Reading a nanobody interface on a RelE/StbE family toxin

The nanobody covers a mostly greasy surface of its target, where a helix runs beside a strand and the chain's first residues. Polar and charged groups at the rim, arginines among them, offer places for hydrogen bonds and salt bridges. The target is a bacterial type II toxin-antitoxin mRNA interferase of the RelE/StbE family, a toxin that cuts messenger RNA. Every structure and every outcome below is computed; nothing was measured in a laboratory.

Target sequence: MRTIERSSTFKRDYKHTKANPQHRSDLDALVMKILAALVADQTLPASNRDHALSGQWTGNRECHIKPDLLLVYRKLDHNILRLVRLGSHSELFS

Starting nanobody: QVQLVESGGGLVQAEGSLRLSCLVSGDFRYILSLGWYRQAPGKQREFVARISDDGSTEYADSVRGRFTISKDNSKKTLYLQMGSLQPEDTAVYYCRLSKLDGYWGQGTQVTVSS

The two are predicted to dock like this:
């Protein structure tokens, strides 16, 4: 089971996302469900559209917490799950 | 916002038993896992046992078969039943709660005399 490591940017992203009324009530539950699978190296459901990123994001993966709420993460060795970013497509990739 | 308080440590003779408790106060929701770690003088903190949200357990090889981790959700309490204790089990034992943030208790001393 991997140890979770969060970037300072991810911590700010999470606070920002939690302040959004569209996410306030369900963010913790949805994120926890995905993290439980990721720390155990379980495959995410197809609906999360988990995939590797390329270009400047090479080495990172993204999955969809919601259709337009993305988690960017990376797995380091066998021991660490690093949470990199959280946000909409436009917030992360524009 | 979570606080962890360990108890149940003490001095015990080799081959003896102890039961550690960790009381969790605050938000008990969305826990990924609860666990025990230990640190002997001059050594790095090491993993002892973990119980995941789905109830599965994991043990360090050095304690497998001798220690049992369990939890009581109604009491918000994590337990470590330690049997067949040896002097090398002497350490400060720490409770850890893993959710989005990670939390540590202050630790409880276990001393095993020969």
């Amino acid at each position: 089971m991997r140890t979770i490591e969060r970037s300072s940017t991810f911590k700010r992203d999470y606070k920002h996302t939690k302040a959004n009324p569209q996410h306030r009530s369900d963010l913790d539950a949805l994120v926890m469900k995905i993290l439980a699978a990721l720390v155990a190296d379980q495959t995410l459901p197809a609906s999360n559209r988990d995939h590797a990123l390329s270009g400047q994001w090479t080495g990172n993966r993204e999955c969809h917490i919601k259709p337009d709420l993305l988690l960017v993460y990376r797995k380091l060795d066998h021991n660490i799950l690093r949470l990199v970013r959280l946000g909409s497509h436009s917030e992360l990739f524009s | 916002q979570v606080q962890l308080v360990e108890s149940g440590g003490g001095l015990v003779q080799a081959e003896g038993s102890l039961r550690l408790s960790c009381l969790v106060s605050g938000d008990f929701r969305y826990i990924l896992s609860l666990g025990w770690y230990r640190q002997a003088p001059g050594k790095q903190r090491e993993f002892v046992a973990r119980i995941s949200d789905d109830g599965s357990t994991e043990y360090a090889d050095s304690v497998r078969g001798r220690f049992t981790i369990s939890k009581d959700n109604s009491k918000k309490t994590l337990y470590l039943q330690m049997g067949s204790l040896q002097p090398e089990d002497t350490a400060v034992y720490y409770c850890r709660l893993s959710k989005l943030d990670g939390y540590w208790g202050q630790g409880t001393q276990v001393t095993v005399s020969s």

Numbers run sequentially along each chain, so they differ from standard antibody numbering. The nanobody reaches the target with three loops, CDR1, CDR2 and CDR3. At the start, Y30 in CDR1 rests against target D28, A29 and M32, while its neighbor L32 meets target M32, L35 and A36. S33 in CDR1 and R50 in CDR2 both touch target M1. In CDR3, L100 contacts target R6 and Y14, and D101 forms a salt bridge with R6. Each design below alters the current lead, and its swaps are carried forward only if it ranks better.

1. What happens when two binder positions near target M1 change together, S33N in CDR1 + E58V in CDR2? Prediction: the design ranks worse, so the start remains the current lead. S33 touches M1 and E58 grazes it; neither N33 nor V58 is placed reliably by the model. Valine gives up glutamate's charge, which may matter at this polar edge, but the pair cannot be separated.

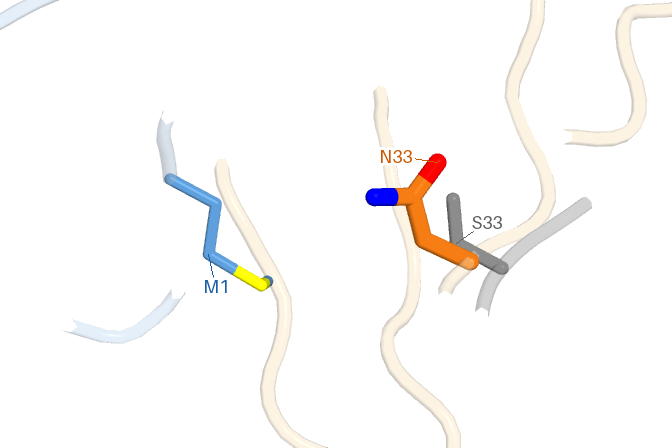
Close-up of S33N beside target M1, with the old side chain in gray, the new one in orange and the target in blue. The close-ups each come from a single predicted structure, whose polar contacts are dashed; a bond that most other predictions lack is treated as absent in the text.

2. S98 in CDR3 has no lasting contact with the target. What does a longer polar side chain do there, in S98Q? Prediction: the effect is positive and large, and S98Q becomes part of the current lead. Q98 lightly meets target T3 and I4, probably because it is long enough to reach them. Elsewhere, R50 gains a hydrogen bond to the backbone of M1, and S52 now touches M1. Contacts this modest don't fully account for so large a gain.

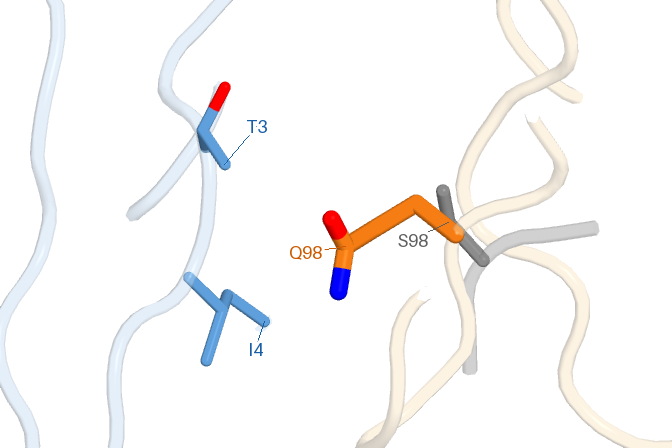
Close-up of S98Q with target T3 and I4.

3. R50 in CDR2 now contacts M1 and hydrogen-bonds to its backbone. What if R50A trims it to a methyl group? Prediction: the design is expected to bind more tightly, and it takes over as the current lead. The hydrogen bond goes, yet A50 still touches M1. L32 gains target L35, D54 gains a hydrogen bond to Q42, and L100 loses Y14. One possible reason is that arginine's positive charge is unwelcome on a surface that carries arginines of its own.

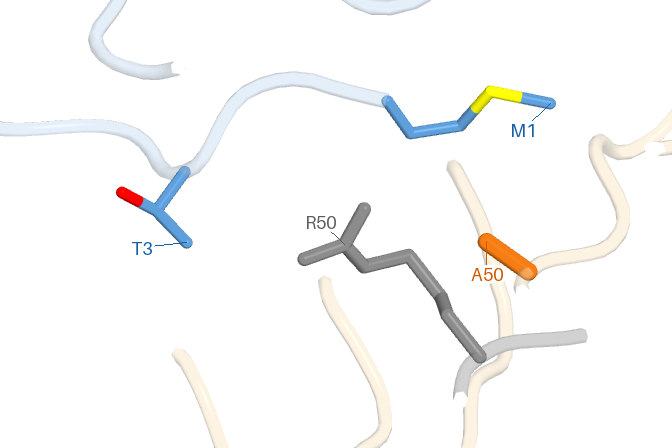
Close-up of R50A with target M1 and T3.

4. L100 and D101 sit side by side in CDR3, one greasy and one charged. How does the interface take tyrosine at both, L100Y + D101Y? Prediction: it ranks far worse, and the current lead stands. L100 had been against R6 and M32, with D101 in a salt bridge to R6. Neither tyrosine has a dependable position in the model. Tyrosine has no negative charge to pair with R6, a likely part of the loss, though this design cannot divide the blame.

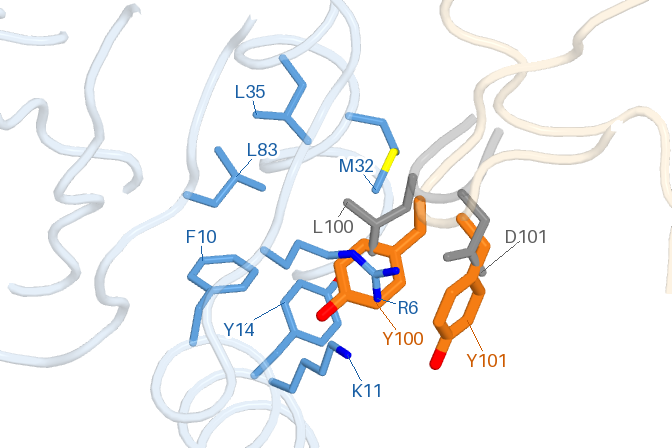
Close-up of L100Y + D101Y with target R6, F10, K11, Y14, M32, L35 and L83.

5. What if position 100 stays greasy but becomes smaller, through L100V? Prediction: the effect is negative, and the swap is dropped. V100 exchanges R6 and M32 for F10, Y14 and V31, while D101 makes added contact with R6. At the far edge, A50 loses M1 and D54 loses its hydrogen bond to Q42. Valine's smaller size may leave the site less well filled, even though it touches more residues.

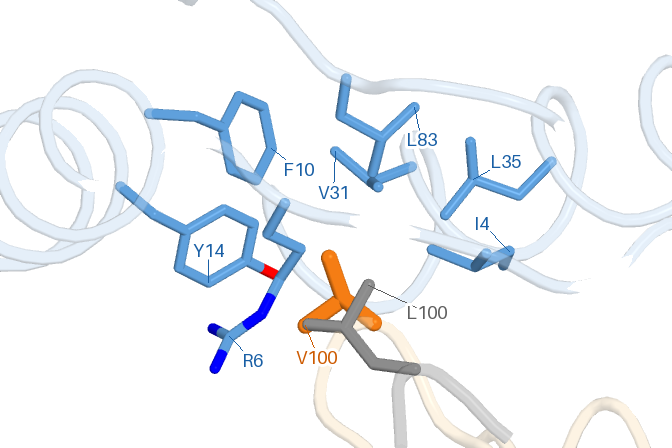
Close-up of L100V with target I4, R6, F10, Y14, V31, L35 and L83.

6. L32 in CDR1 lies against helix residues M32, L35 and A36. Can the much larger aromatic of L32W take its place? Prediction: this design is predicted to bind far more weakly, leaving the current lead unchanged. The model finds no reliable placement for W32. The simplest inference is size: tryptophan may be too bulky here.

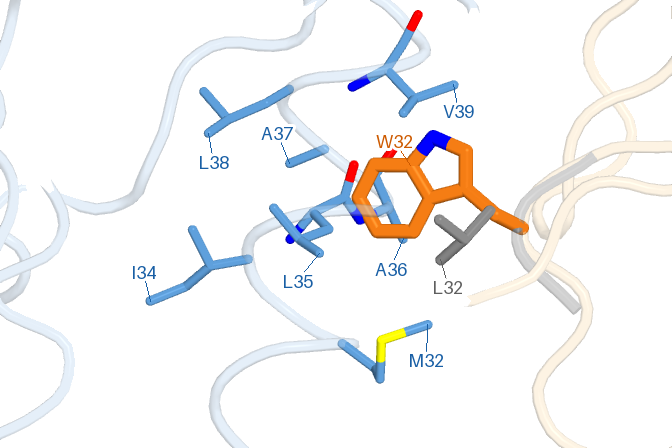
Close-up of L32W, laid onto the earlier design's pose, with target M32, I34, L35, A36, A37, L38 and V39.

7. What if both positions near M1 turn greasy, S33I in CDR1 + E58V in CDR2? Prediction: it ranks far worse and is not kept. I33 holds M1 and adds V39, and V58 also touches M1. Lost are E58's hydrogen bond to the backbone of M1 and D54's to Q42. Extra greasy contact apparently does not repay the lost polar ones, though the two swaps remain entangled.

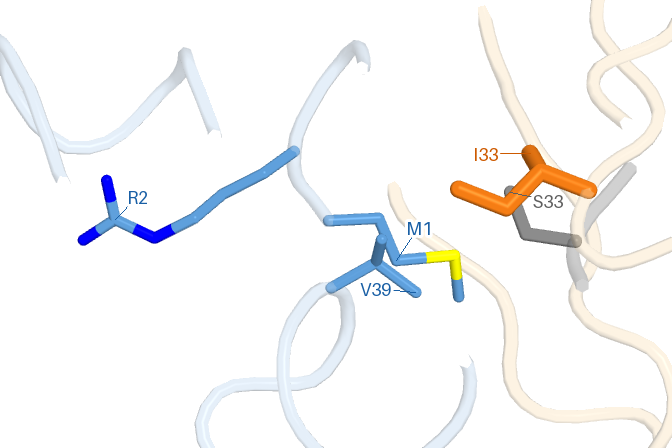
Close-up of S33I with target M1, R2 and V39.

8. S33 is small, polar and uncharged. What does a negative charge do at that spot, in S33D? Prediction: the effect is strongly negative, and the current lead holds. S33 touched M1, whereas D33 has no trustworthy position. A charge beside methionine's greasy side chain is a plausible problem.

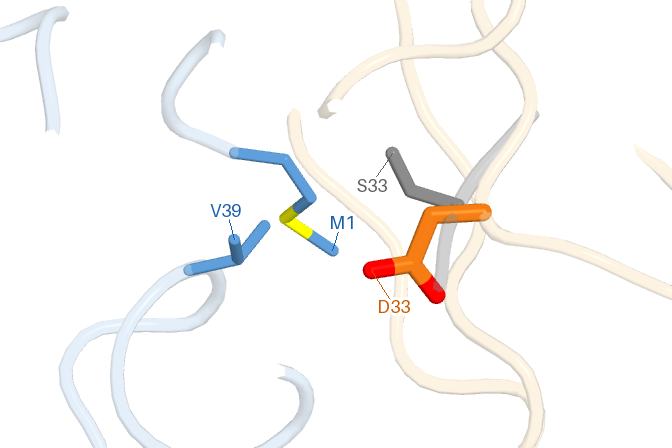
Close-up of S33D, laid onto the earlier design's pose, with target M1 and V39.

9. Does the opposite charge fare differently at the same position, in S33R? Prediction: no, this design also ranks far worse and goes no further. R33 still meets M1, and L100 picks up Y14. But A50 loses M1, D54 loses its hydrogen bond to Q42, and Q98 loses I4. Arginine's bulk and charge may both disturb this tight edge.

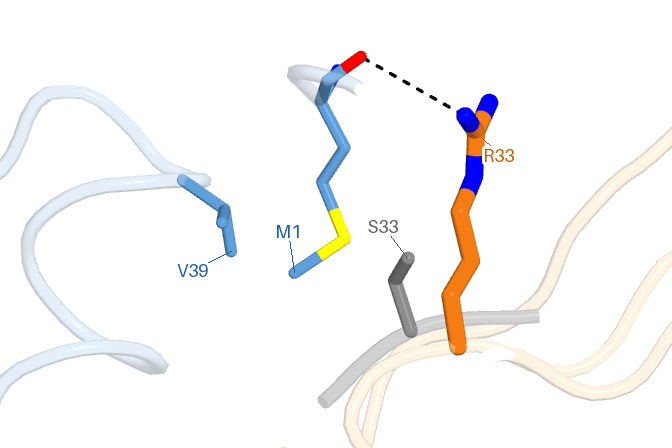
Close-up of S33R with target M1 and V39.

10. CDR2 faces M1 with two small residues. What if both grow greasier, as A50W + S52V? Prediction: the design ranks worse, so both swaps are set aside. W50 keeps A50's contact with M1, and V52 makes firmer contact there than S52, which only grazed it. The listed contacts therefore do not explain the result, and neither swap can be singled out.

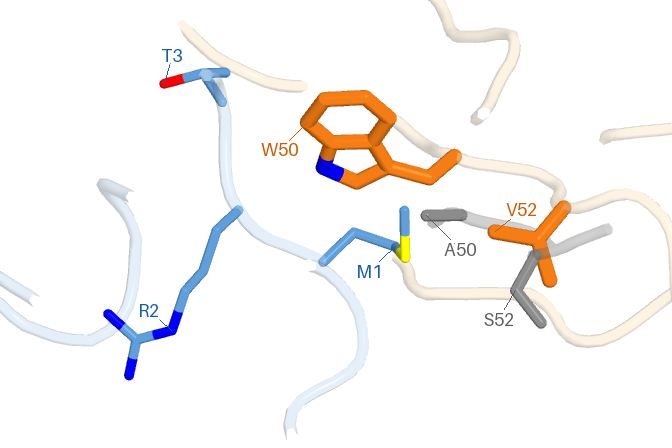
Close-up of A50W + S52V with target M1, R2 and T3.

11. With D101 left in place, how does tyrosine do at position 100 alone, in L100Y? Prediction: it is expected to bind far more weakly, and leucine stays. Y100 reaches R6, F10, Y14 and M32, more than L100 did, while L32 loses M32. Tyrosine's polar hydroxyl may sit poorly among greasy neighbors. This swap is damaging by itself, so the earlier double tyrosine need not owe its loss to D101Y.

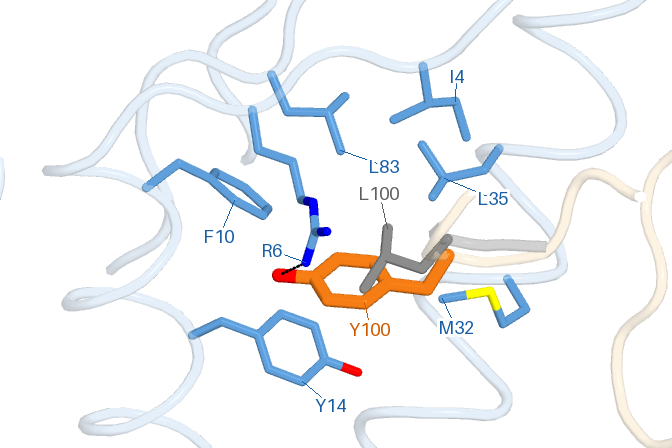
Close-up of L100Y with target I4, R6, F10, Y14, M32, L35 and L83.

12. Y30 in CDR1 spans D28, A29 and M32. Is a greasy but non-aromatic side chain enough, in Y30L? Prediction: the effect is negative, and Y30 is retained. L30 keeps only M32, although L100 gains Y14. Leucine is smaller and lacks the aromatic ring, which probably explains its shorter reach.

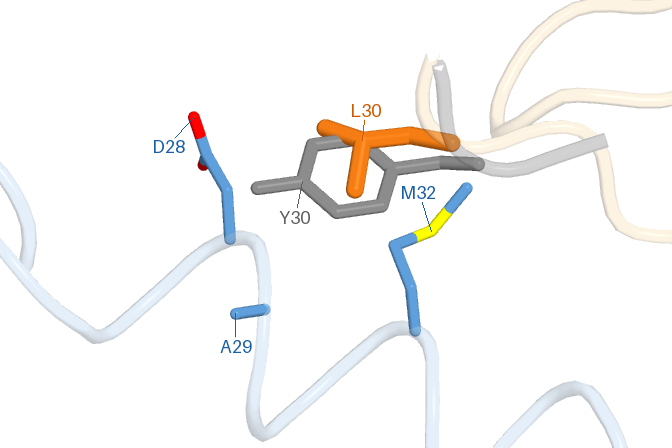
Close-up of Y30L with target D28, A29 and M32.

13. What follows from a longer side chain in CDR2 and a proline in CDR3, A50M + L100P? Prediction: this pair ranks far worse, and the current lead is unchanged. A50 had touched M1, and L100 had touched R6 and M32; neither replacement is placed with confidence. Proline has less greasy bulk than leucine, a possible factor, but the swaps were not tested apart.

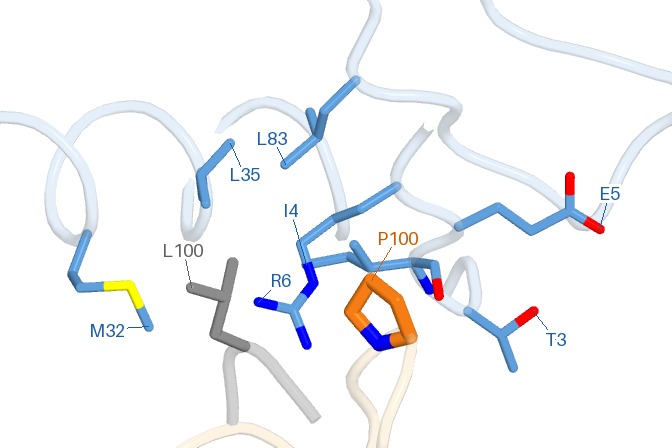
Close-up of L100P, laid onto the earlier design's pose, with target T3, I4, E5, R6, M32, L35 and L83.

14. Two charged residues at the rim become neutral in E58Y, in CDR2, + R96T, in CDR3. Does the interface tolerate it? Prediction: the design ranks worse and is not carried forward. E58's hydrogen bond to the backbone of M1 gives way to simple contact between Y58 and M1. R96 had brushed T3, T96 has no lasting contact, and S33 loses M1. Fewer polar contacts may be the reason, with the share of each swap unknown.

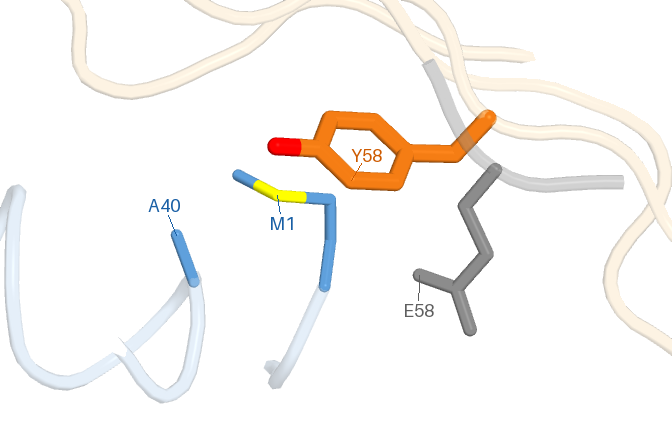
Close-up of E58Y with target M1 and A40.

15. Position 32 gets a slimmer greasy residue and a CDR3 glycine gains a small polar group, in L32V + G102S. What changes? Prediction: the effect is positive, and the pair joins the current lead. V32 meets I4, M32, L35 and V39, giving up A36. Position 102 has no lasting contact before or after. R96 gains a hydrogen bond to T3, Q98 gains one to the backbone of R2, and L100 regains Y14, while S33 loses M1. Valine's smaller size may suit the helix, but G102S cannot be excluded as a contributor.

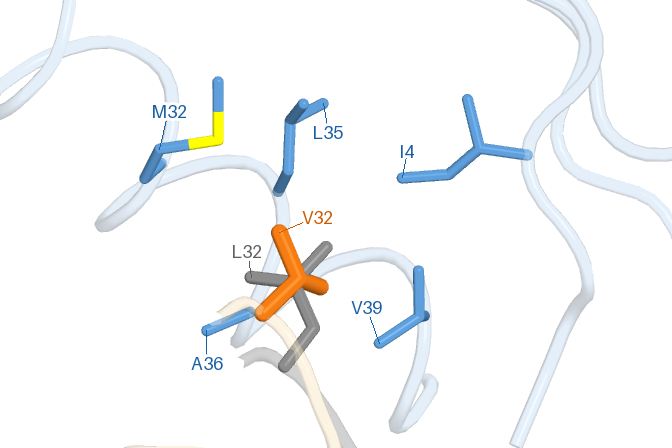
Close-up of L32V with target I4, M32, L35, A36 and V39.

16. What if E58 becomes aromatic while L100 becomes polar, in E58Y + L100N? Prediction: it ranks far worse, and neither swap is kept. Y58 touches M1, A40 and Q42 but loses E58's hydrogen bond to the backbone of M1. N100 keeps R6 and loses Y14 and M32. F47 gains M1 as S52 loses it. Asparagine's polarity seems a poor match for the greasy site, though the tyrosine may share the blame.

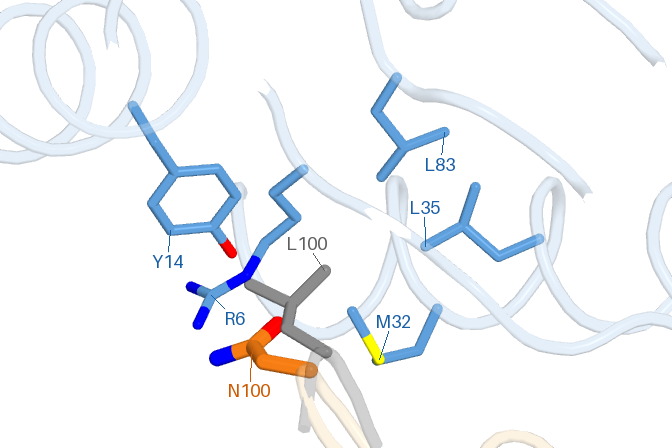
Close-up of L100N with target R6, Y14, M32, L35 and L83.

17. Suppose two earlier changes are undone together, V32L in CDR1 + Q98S in CDR3. Does the design hold up? Prediction: it is predicted to bind far more weakly, so V32 and Q98 stay. L32 trades V39 for A36. S98 has no lasting contact, where Q98 touched T3 and I4 and hydrogen-bonded to the backbone of R2 and I4. A50 loses M1 and R96 its hydrogen bond to T3, though the backbone of L100 gains one to R6. Serine is probably too short to replace glutamine, but the pair leaves the shares unsettled.

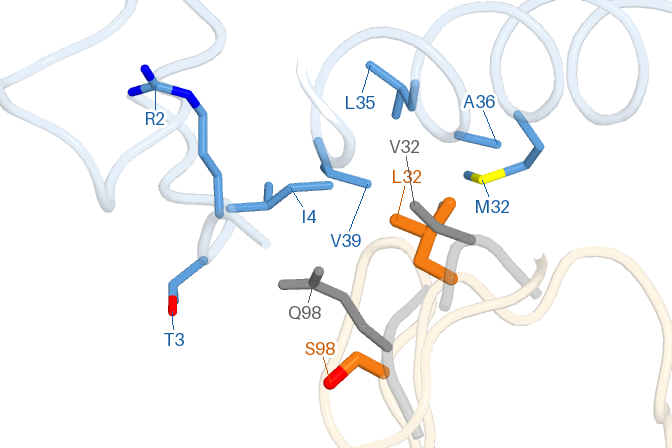
Close-up of V32L + Q98S with target R2, T3, I4, M32, L35, A36 and V39.

18. What if CDR2 and CDR3 both gain greasy bulk, S52I + L100F? Prediction: the design ranks better and becomes the current lead. I52 keeps M1 and adds A36 and A40. F100 keeps R6, Y14 and M32 and adds F10, V31, L35 and L83, while Q98 loses T3. Larger greasy side chains plausibly cover more of this greasy surface, though the two contributions are not separated.

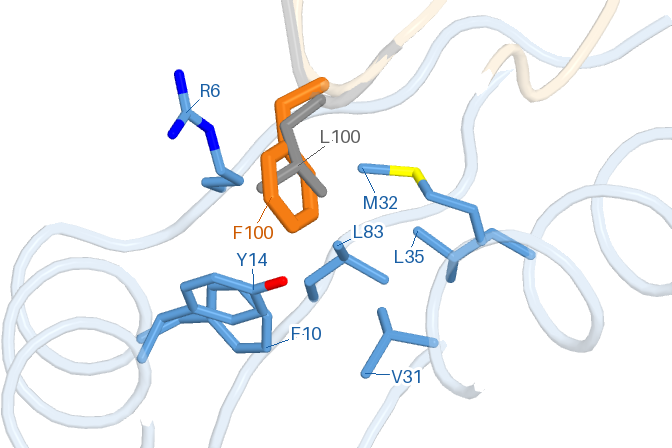
Close-up of L100F with target R6, F10, Y14, V31, M32, L35 and L83.

That last design is the overall best, and it ranks far better than the start. It carries S98Q, R50A, L32V, G102S, S52I and L100F.

Final nanobody: QVQLVESGGGLVQAEGSLRLSCLVSGDFRYIVSLGWYRQAPGKQREFVAAIIDDGSTEYADSVRGRFTISKDNSKKTLYLQMGSLQPEDTAVYYCRLQKFDSYWGQGTQVTVSS

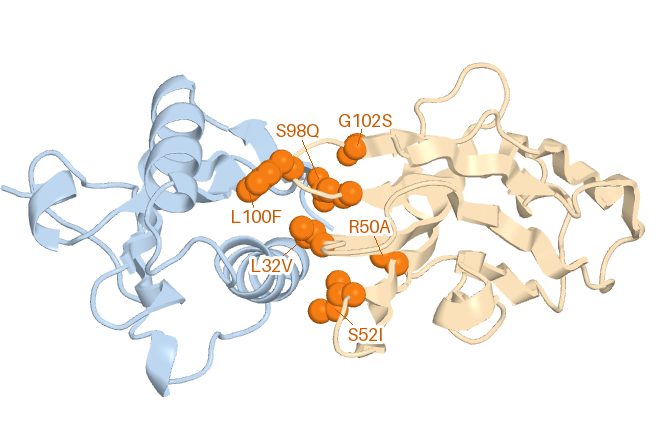
The whole final complex, with the target in pale blue, the binder in pale orange and the side chains that differ from the start as orange spheres.

What does this target want from a binder? The predictions favor a greasy center with a polar rim. At position 100, a large, purely greasy side chain does best: phenylalanine ranked better, though alongside S52I, while valine and tyrosine each ranked worse alone. Asparagine and proline also sat in losing pairs. At 32, a compact greasy residue is favored; tryptophan alone was strongly negative, and the case for valine over leucine rests on paired swaps. Y30 is best left aromatic, since leucine covered less and ranked worse.

Around the rim, Q98 has the clearest support, from its large gain as a single swap. E58 is worth keeping for its hydrogen bond to the backbone of M1: valine and tyrosine there always ranked worse, though always with a partner swap. D101 keeps a salt bridge with R6, and R96 a hydrogen bond to T3, but neither was tested alone.

Near M1, small is the safer choice at 33 and 50. Either charge at 33 was strongly negative, and alanine beat arginine at 50; larger residues at 50 appeared only in losing pairs. Position 52 accepts isoleucine in the best design, yet valine there shared a loss with A50W, so that lesson stays tentative. Above all, the predictions warn against counting contacts: several designs touched more of the target and still ranked worse.